User: The target is a glutaredoxin from Saprolegniaceae, possibly one domain of the protein: MSVYQRIQREIDTHTVMLYIKGTREAPEAGFSSQVVAVFRTLDVDFGVANLLECAELRQAIKDFSNWPTIPQIFIRGKFLGGSDTLLEMYKSGELERILGLSP
The starting binder is a nanobody: QVQLQESGGGLVQAGGSLRLSCAASGNISGAFLLGWYRQAPGKEREFVAGIYDGVTLYADSVKGRFTISRDNAKNTVYLQMNSLKPEDTAVYYCAALYPSIEKEYWGQGTQVTVSS

Structure prediction before any mutation:
Amino acid sequence: MSVYQRIQREIDTHTVMLYIKGTREAPEAGFSSQVVAVFRTLDVDFGVANLLECAELRQAIKDFSNWPTIPQIFIRGKFLGGSDTLLEMYKSGELERILGLSP
Amino acid sequence: QVQLQESGGGLVQAGGSLRLSCAASGNISGAFLLGWYRQAPGKEREFVAGIYDGVTLYADSVKGRFTISRDNAKNTVYLQMNSLKPEDTAVYYCAALYPSIEKEYWGQGTQVTVSS
Repeated sequence: MSVYQRIQREIDTHTVMLYIKGTREAPEAGFSSQVVAVFRTLDVDFGVANLLECAELRQAIKDFSNWPTIPQIFIRGKFLGGSDTLLEMYKSGELERILGLSP
Repeated sequence: QVQLQESGGGLVQAGGSLRLSCAASGNISGAFLLGWYRQAPGKEREFVAGIYDGVTLYADSVKGRFTISRDNAKNTVYLQMNSLKPEDTAVYYCAALYPSIEKEYWGQGTQVTVSS
């Protein structure tokens, strides 16, 4: 399985898929932990790929999304953005809406 | 350039409360997340709470016990820590994260020790 086939499978099998530094249980302090904290605050399940474990995956996800920075967030198989995009969507209520959590 | 100064740490009995403060100074314009992390001996630094333009985030381990707030006039963020447990013992760090420019600014930390 190519790294791009891996990425496609991961984003297709998880409603929320995160490409971050660190693990689901121990995201790297900073932007990666911030992204995880949003989804934990919303009590939403999510997948994690730890980019510290695989340099090929780290470069491939940037090429796949055409986005130069980490972390990267995918929802329902579609690239959402990085940490700034996520925070703005969370602030506006749009993130909860696209996840089906709006009252 | 952002400078962060924590204060309010100390020794407290389990069940007690402390209020941490983080004063931010320098060029603090723009959208950024201001928050608290903590590091216990032998452990990785972990997220505790954050505030981004009025919206708050909490780690699961502190939900319902800790409250983050911000005084925009003073550029100060507060962490009200209630119902403290020995597991909350750590050095608490303030951080300012600017995701659009990938900049992180960290304070020096303040020790919180919760005795049983």
Where do they meet?

Reply: The site combines the target's helical residues F31, S33, Q34, A37, V38, T41, S83, D84, L87, E88, Y90 and K91 with loop residues A29, G30, T69 and I70. The nanobody covers it with its three CDR loops and part of its framework. Numbering runs sequentially along each chain, without an antibody scheme. All structures and changes in binding here are predictions, not measurements. Each design is compared with the baseline, the best one so far.

User: What does the swap P99L do in the binder's CDR3?

Reply: Predicted binding is weaker. The proline rests against the target's F31, S83 and D84, whereas leucine keeps only D84. Losing the nonpolar contact with the F31 ring may be the cost. The starting design remains the baseline.

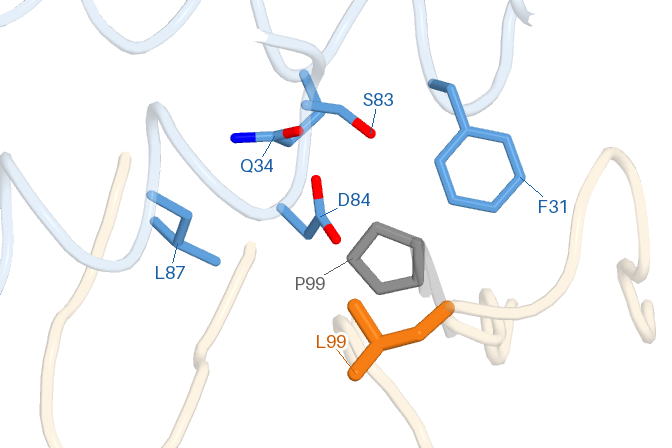
P99L by target F31, S83 and D84, with the old side chain gray, the new one orange and target residues blue. The close-ups each come from a single predicted structure, whose polar contacts are dashed; the discussion ignores those that don't recur across predictions.

User: And D53W, in CDR2?

Reply: It lowers predicted affinity. The aspartate forms a salt bridge with the target's K91. Tryptophan still lies against that lysine but cannot pair with its charge, and a new contact between binder L57 and target A37 apparently does not compensate.

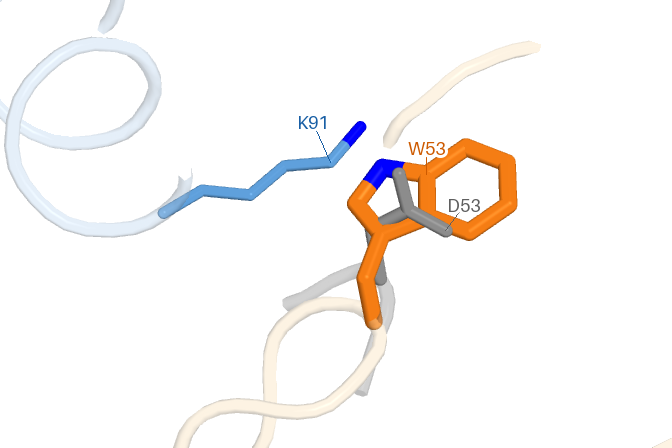
D53W beside target K91.

User: What about its neighbor, with Y52K?

Reply: Predicted binding weakens. The tyrosine lies against the target's L87 and E88 and hydrogen-bonds to E88. Lysine might seem a natural partner for a glutamate, but in the model it touches only L87. The ring probably holds its hydroxyl in place in a way that a flexible chain cannot imitate.

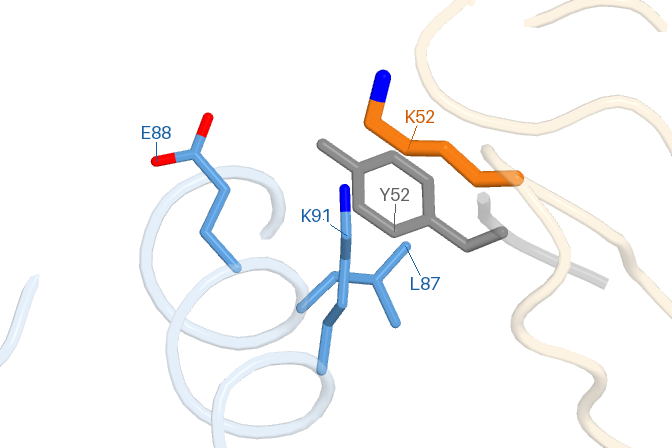
Y52K near target L87, E88 and K91.

User: How does Y58E fare, also in CDR2?

Reply: Predicted affinity is about the same. Binder Y58 hydrogen-bonds to the target's T41 through its backbone, while the glutamate only grazes T41. That bond seems to matter little, and the baseline stays.

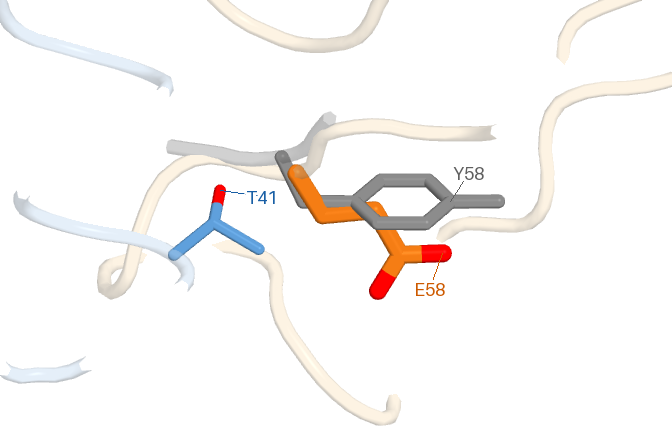
Y58E beside target T41.

User: Suppose L34M in CDR1 comes together with E102Q in CDR3.

Reply: Predicted affinity is higher, and this design becomes the baseline. Neither leucine nor methionine at binder position 34 touches the target consistently. At 102, glutamine keeps the glutamate's contact with target T69 and also reaches F31. A neutral amide may sit more comfortably by that ring than a charge does, but methionine could act indirectly, so neither swap can take the credit alone.

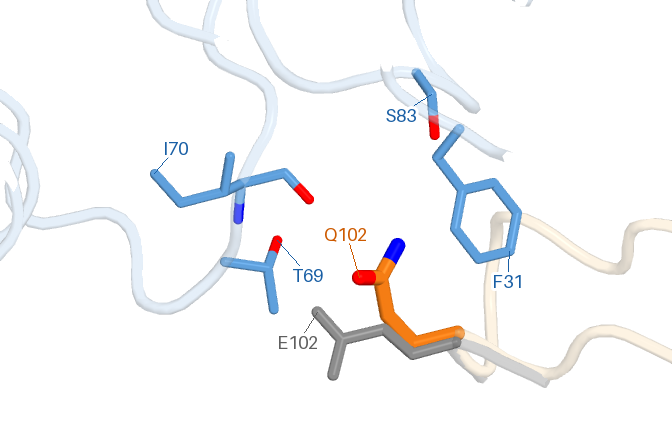
E102Q among target F31, T69, I70 and S83.

User: What happens with Y98I and P99L together in CDR3?

Reply: Predicted binding is essentially unchanged. Binder position 98 only brushes the target's F31 with either side chain. L99 gives up target S83 but keeps F31 and D84 and reaches L87, while binder L57 picks up target T41. Neither swap is kept.

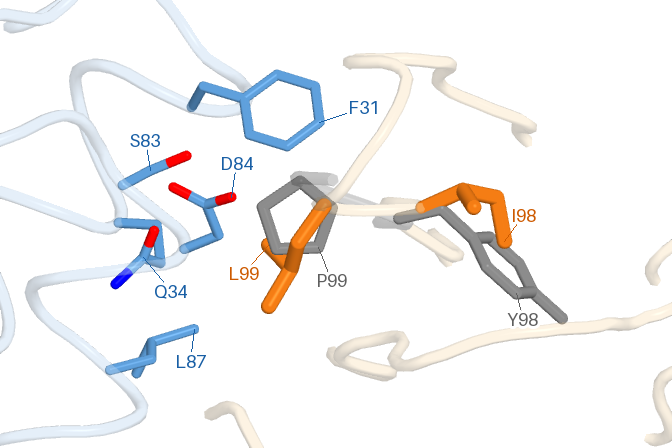
Y98I and P99L near target F31, D84 and L87.

User: And P99L alone on this baseline?

Reply: Predicted affinity holds level, so proline stays. Leucine again touches the target's F31, D84 and L87. Binder Y52 gains contact with target K91, and binder Q102 bonds to the backbone of target I70, while binder K63 loses its bond to the backbone of target R40. In the starting design this swap loses F31, which may explain why it is costly only there.

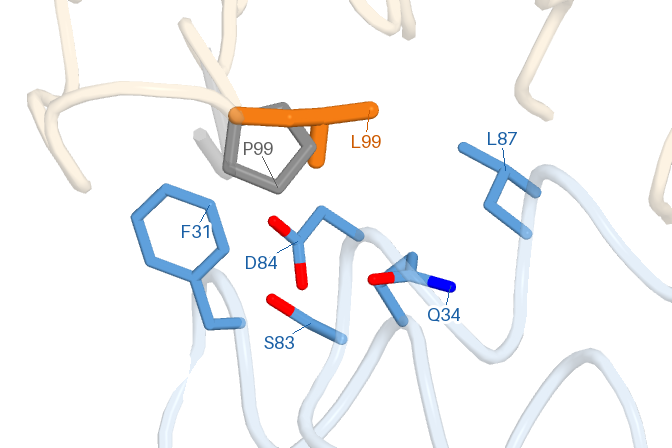
P99L alone, near target F31, D84 and L87.

User: What does Y98T do?

Reply: It makes no real difference to predicted binding. Threonine, like tyrosine, scarcely reaches the target's F31, suggesting that the binder needs no aromatic ring here. The baseline is unchanged.

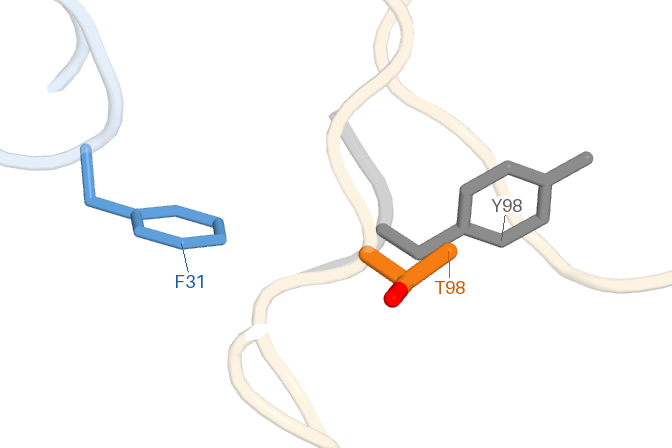
Y98T near target F31.

User: How about E104Y, further along CDR3?

Reply: Predicted binding is much weaker. The glutamate lies against the target's F31, but the tyrosine ends up at F79, outside the original site, and binder Y37 loses its hydrogen bond to target S33. This suggests that the binder shifts, perhaps because the ring does not fit where the glutamate sits.

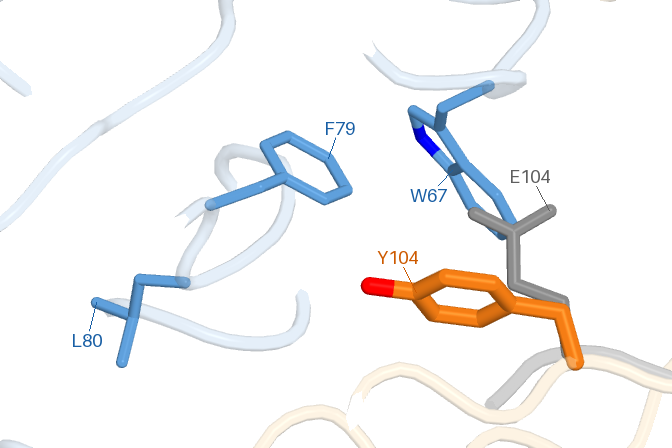
E104Y with target W67, F79 and L80, the old binder laid onto the new pose.

User: What comes of L33T in CDR1?

Reply: Predicted affinity rises, making this the new baseline. Leucine touches the target's Q34 and L87; threonine lets go of L87 but both contacts and hydrogen-bonds to Q34. Giving that amide a polar partner plausibly helps. Binder Y37 also settles against target G30. The gain comes despite the binder losing Y37's bond to target S33, Y58's bond to target T41 and P99's contact with target S83.

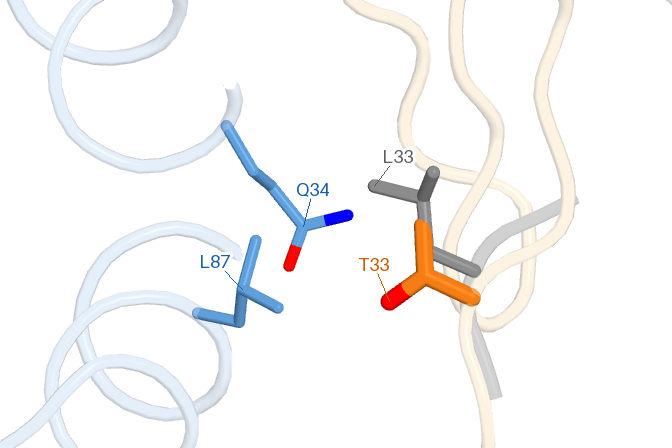
L33T by target Q34 and L87.

User: And T56L in CDR2?

Reply: Predicted affinity hardly moves. Threonine skims the target's Y90 and leucine skims T41, so the added nonpolar surface has little to rest on. Threonine stays.

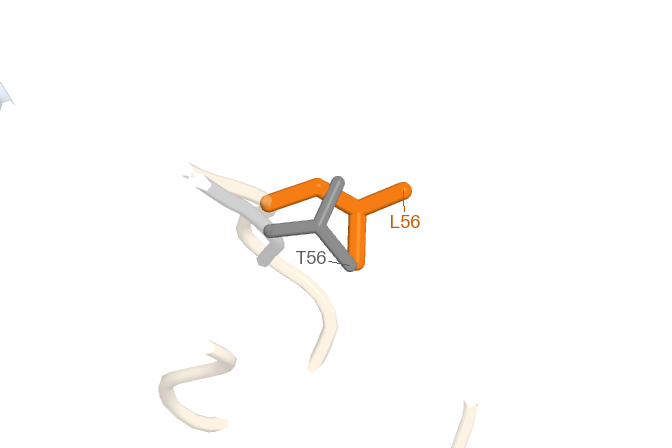
T56L, with no target residue close enough to be drawn.

User: What if T33P is combined with E104Y?

Reply: Predicted affinity is far lower. The complex cannot be modelled reliably, so the new contacts are unknown. Proline lacks the hydroxyl that threonine offers the target's Q34, and E104Y is already damaging alone on the previous baseline. The proline's own share cannot be separated out.

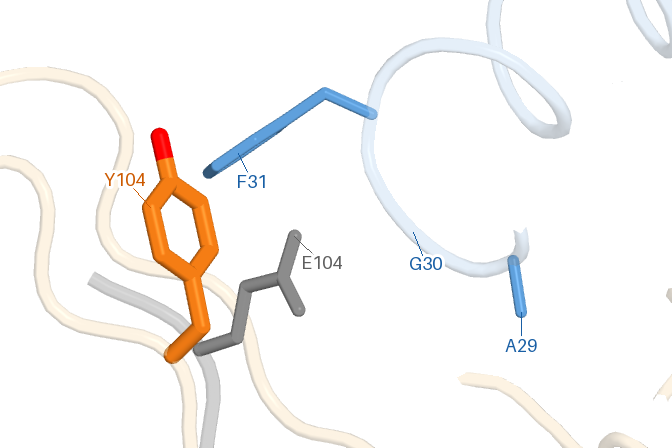
E104Y by target A29, G30 and F31, the variant laid onto the earlier design's pose.

User: What does K103A do in CDR3?

Reply: Predicted binding stays much as it is. Lysine and alanine both make only glancing contact with the target's F31, so neither length nor positive charge seems important here. The swap is not kept.

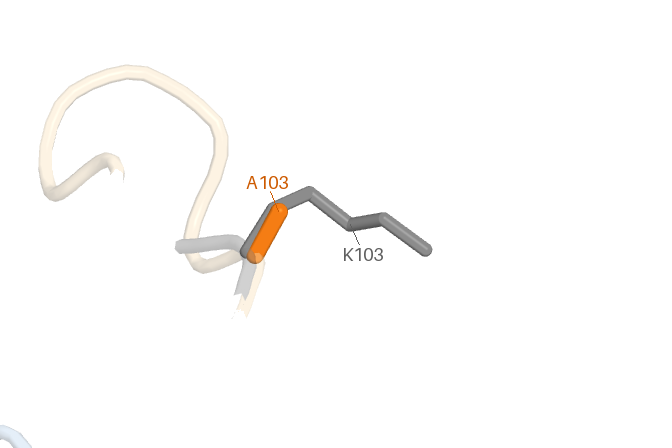
K103A, with no target residue close enough to be drawn.

User: How does L97V fare in the same loop?

Reply: It gives weaker predicted binding. Leucine sits against the target's G30 and F31. Valine touches both and adds Q34, and the binder's Y37, Y58 and P99 regain the contacts lost with L33T. The contacts therefore do not explain the drop, though the shorter side chain may fit less snugly.

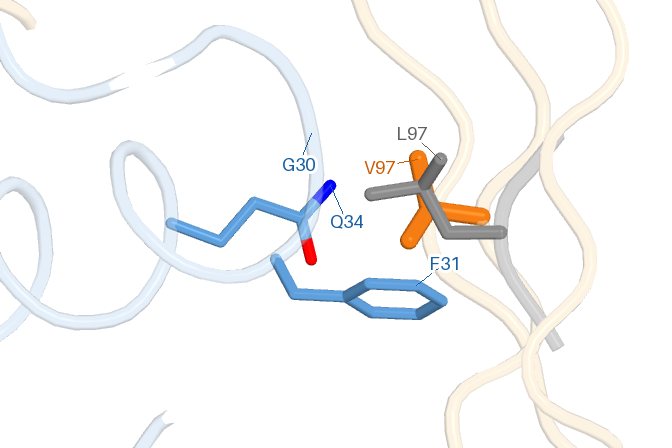
L97V against target G30, F31 and Q34.

User: And E104D?

Reply: Predicted affinity is comparable, and glutamate stays. Aspartate keeps both the negative charge and the contact with the target's F31. This position evidently tolerates a shorter acid far better than a bulky ring.

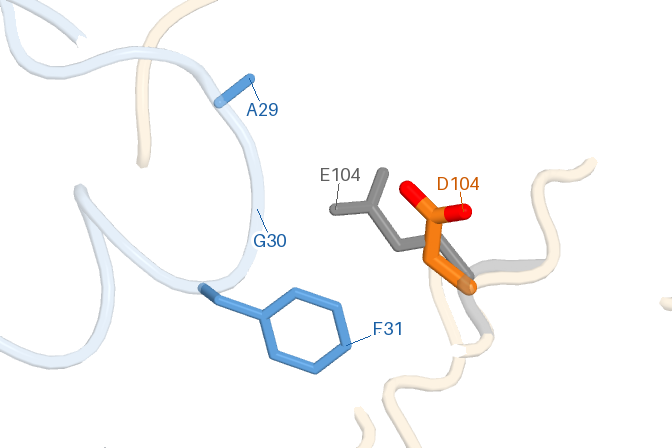
E104D beside target A29, G30 and F31.

User: What about L97Y?

Reply: Predicted affinity falls sharply. Tyrosine keeps the target's G30 and F31, reaches Q34 and hydrogen-bonds to the G30 backbone. Binder Y37 regains its bond to target S33, and binder Q102 gains contact with target F31. However, Y37 loses its packing against G30, and binder E104 comes away from F31. The larger ring may crowd its neighbors, at a cost the new bonds cannot repay.

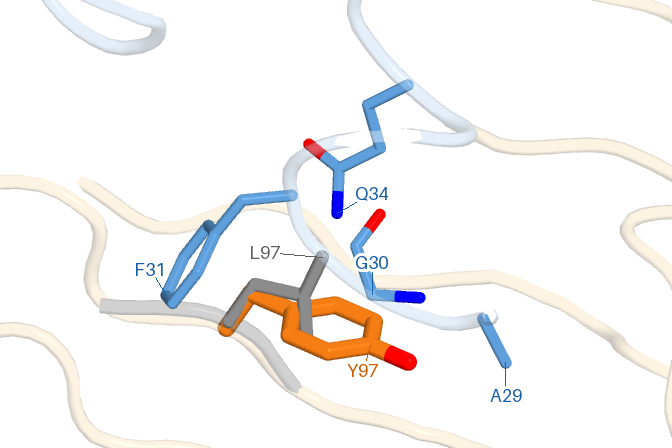
L97Y against target A29, G30, F31 and Q34.

User: What happens when Y52W is paired with L97K?

Reply: Predicted binding is far weaker, and no dependable arrangement of the complex emerges. Tryptophan removes the hydroxyl that can bond to the target's E88, while lysine brings a charge to the position facing target G30 and F31. Either or both could be responsible.

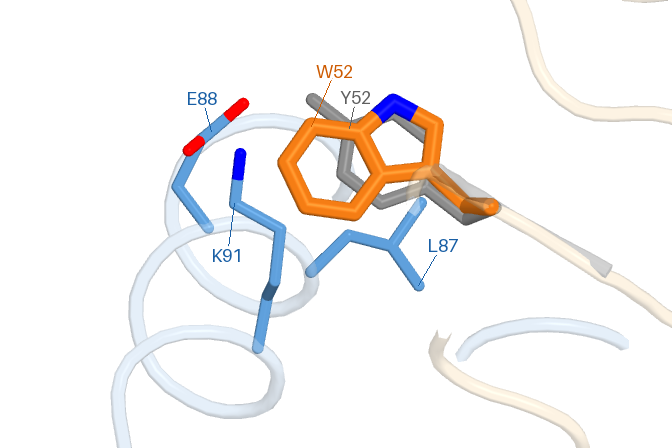
Y52W by target L87, E88 and K91, the variant laid onto the earlier design's pose.

User: And T33S with L97I?

Reply: Predicted affinity is much lower. Serine keeps the hydrogen bond to the target's Q34 but loses threonine's packing against it. Isoleucine still touches target G30 and F31, although, like valine, it branches closer to the backbone than leucine does. Close fit may matter at both positions, but the loss cannot be assigned to one swap.

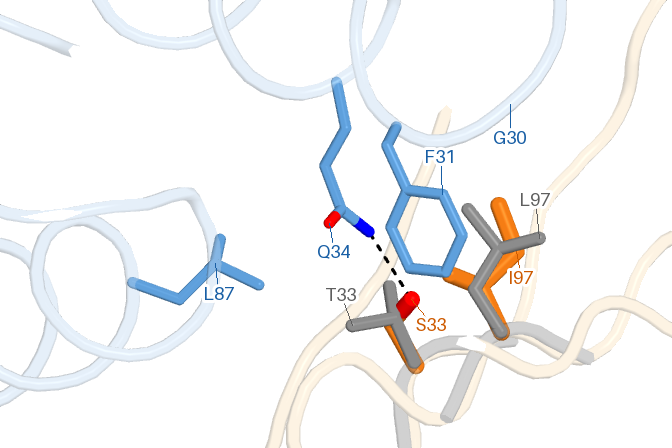
T33S and L97I by target G30, F31, Q34 and L87.

User: What does Y98D do?

Reply: Predicted binding is stronger, and this design becomes the baseline. Aspartate makes as little contact with the target's F31 as tyrosine does, but binder Q102 gains a hydrogen bond to target T69. The effect may be indirect, through the shape of CDR3. Since threonine here brings no gain, simply removing the ring seems insufficient.

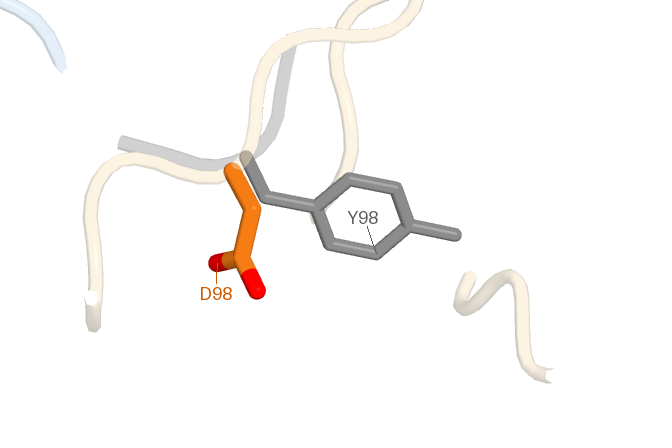
Y98D, with no target residue close enough to be drawn.

User: Which design is best overall?

Reply: The one carrying L33T, L34M, Y98D and E102Q. Its predicted affinity is far higher than the starting design's, and its interface is modelled with confidence.
Its sequence is: QVQLQESGGGLVQAGGSLRLSCAASGNISGAFTMGWYRQAPGKEREFVAGIYDGVTLYADSVKGRFTISRDNAKNTVYLQMNSLKPEDTAVYYCAALDPSIQKEYWGQGTQVTVSS

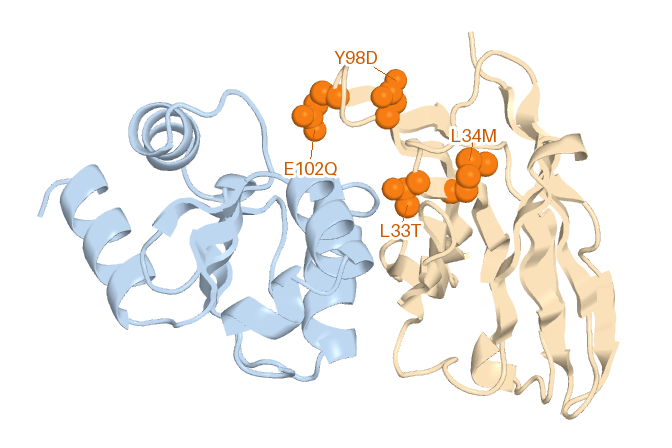
The final complex, with the target pale blue, the binder pale orange and side chains that differ from the start as orange spheres.

User: What does this target want from a binder?

Reply: The predictions favor a close fit around the target's A29, G30 and F31. The binder's framework residues Y37, R45 and W106 cover A29, while L97, P99, Q102 and E104 surround F31. Leucine is favored at 97, either acid serves at 104, and proline is the safer choice at 99.

Nearby, the predictions favor well-placed polar groups. Binder T33 both packs against and bonds to target Q34. Binder Q102, which arrives together with M34, bonds to target T69 and the I70 backbone. Aspartate is favored at binder position 98 despite hardly touching the target.

In CDR2, the favored residues are tyrosine at 52, for target L87 and E88, and aspartate at 53, for target K91, even though it lies near the like-charged E88. The binder's nonpolar V55, L57 and framework F47 cover the target's A37, V38, T41 and Y90.

The predictions argue against tyrosine at binder positions 97 and 104, shortening L97, and giving up the hydrogen bond at 52 or the salt bridge at 53. The swaps tried at 56, 58 and 103 offer little. Extra contacts alone do not ensure stronger predicted binding.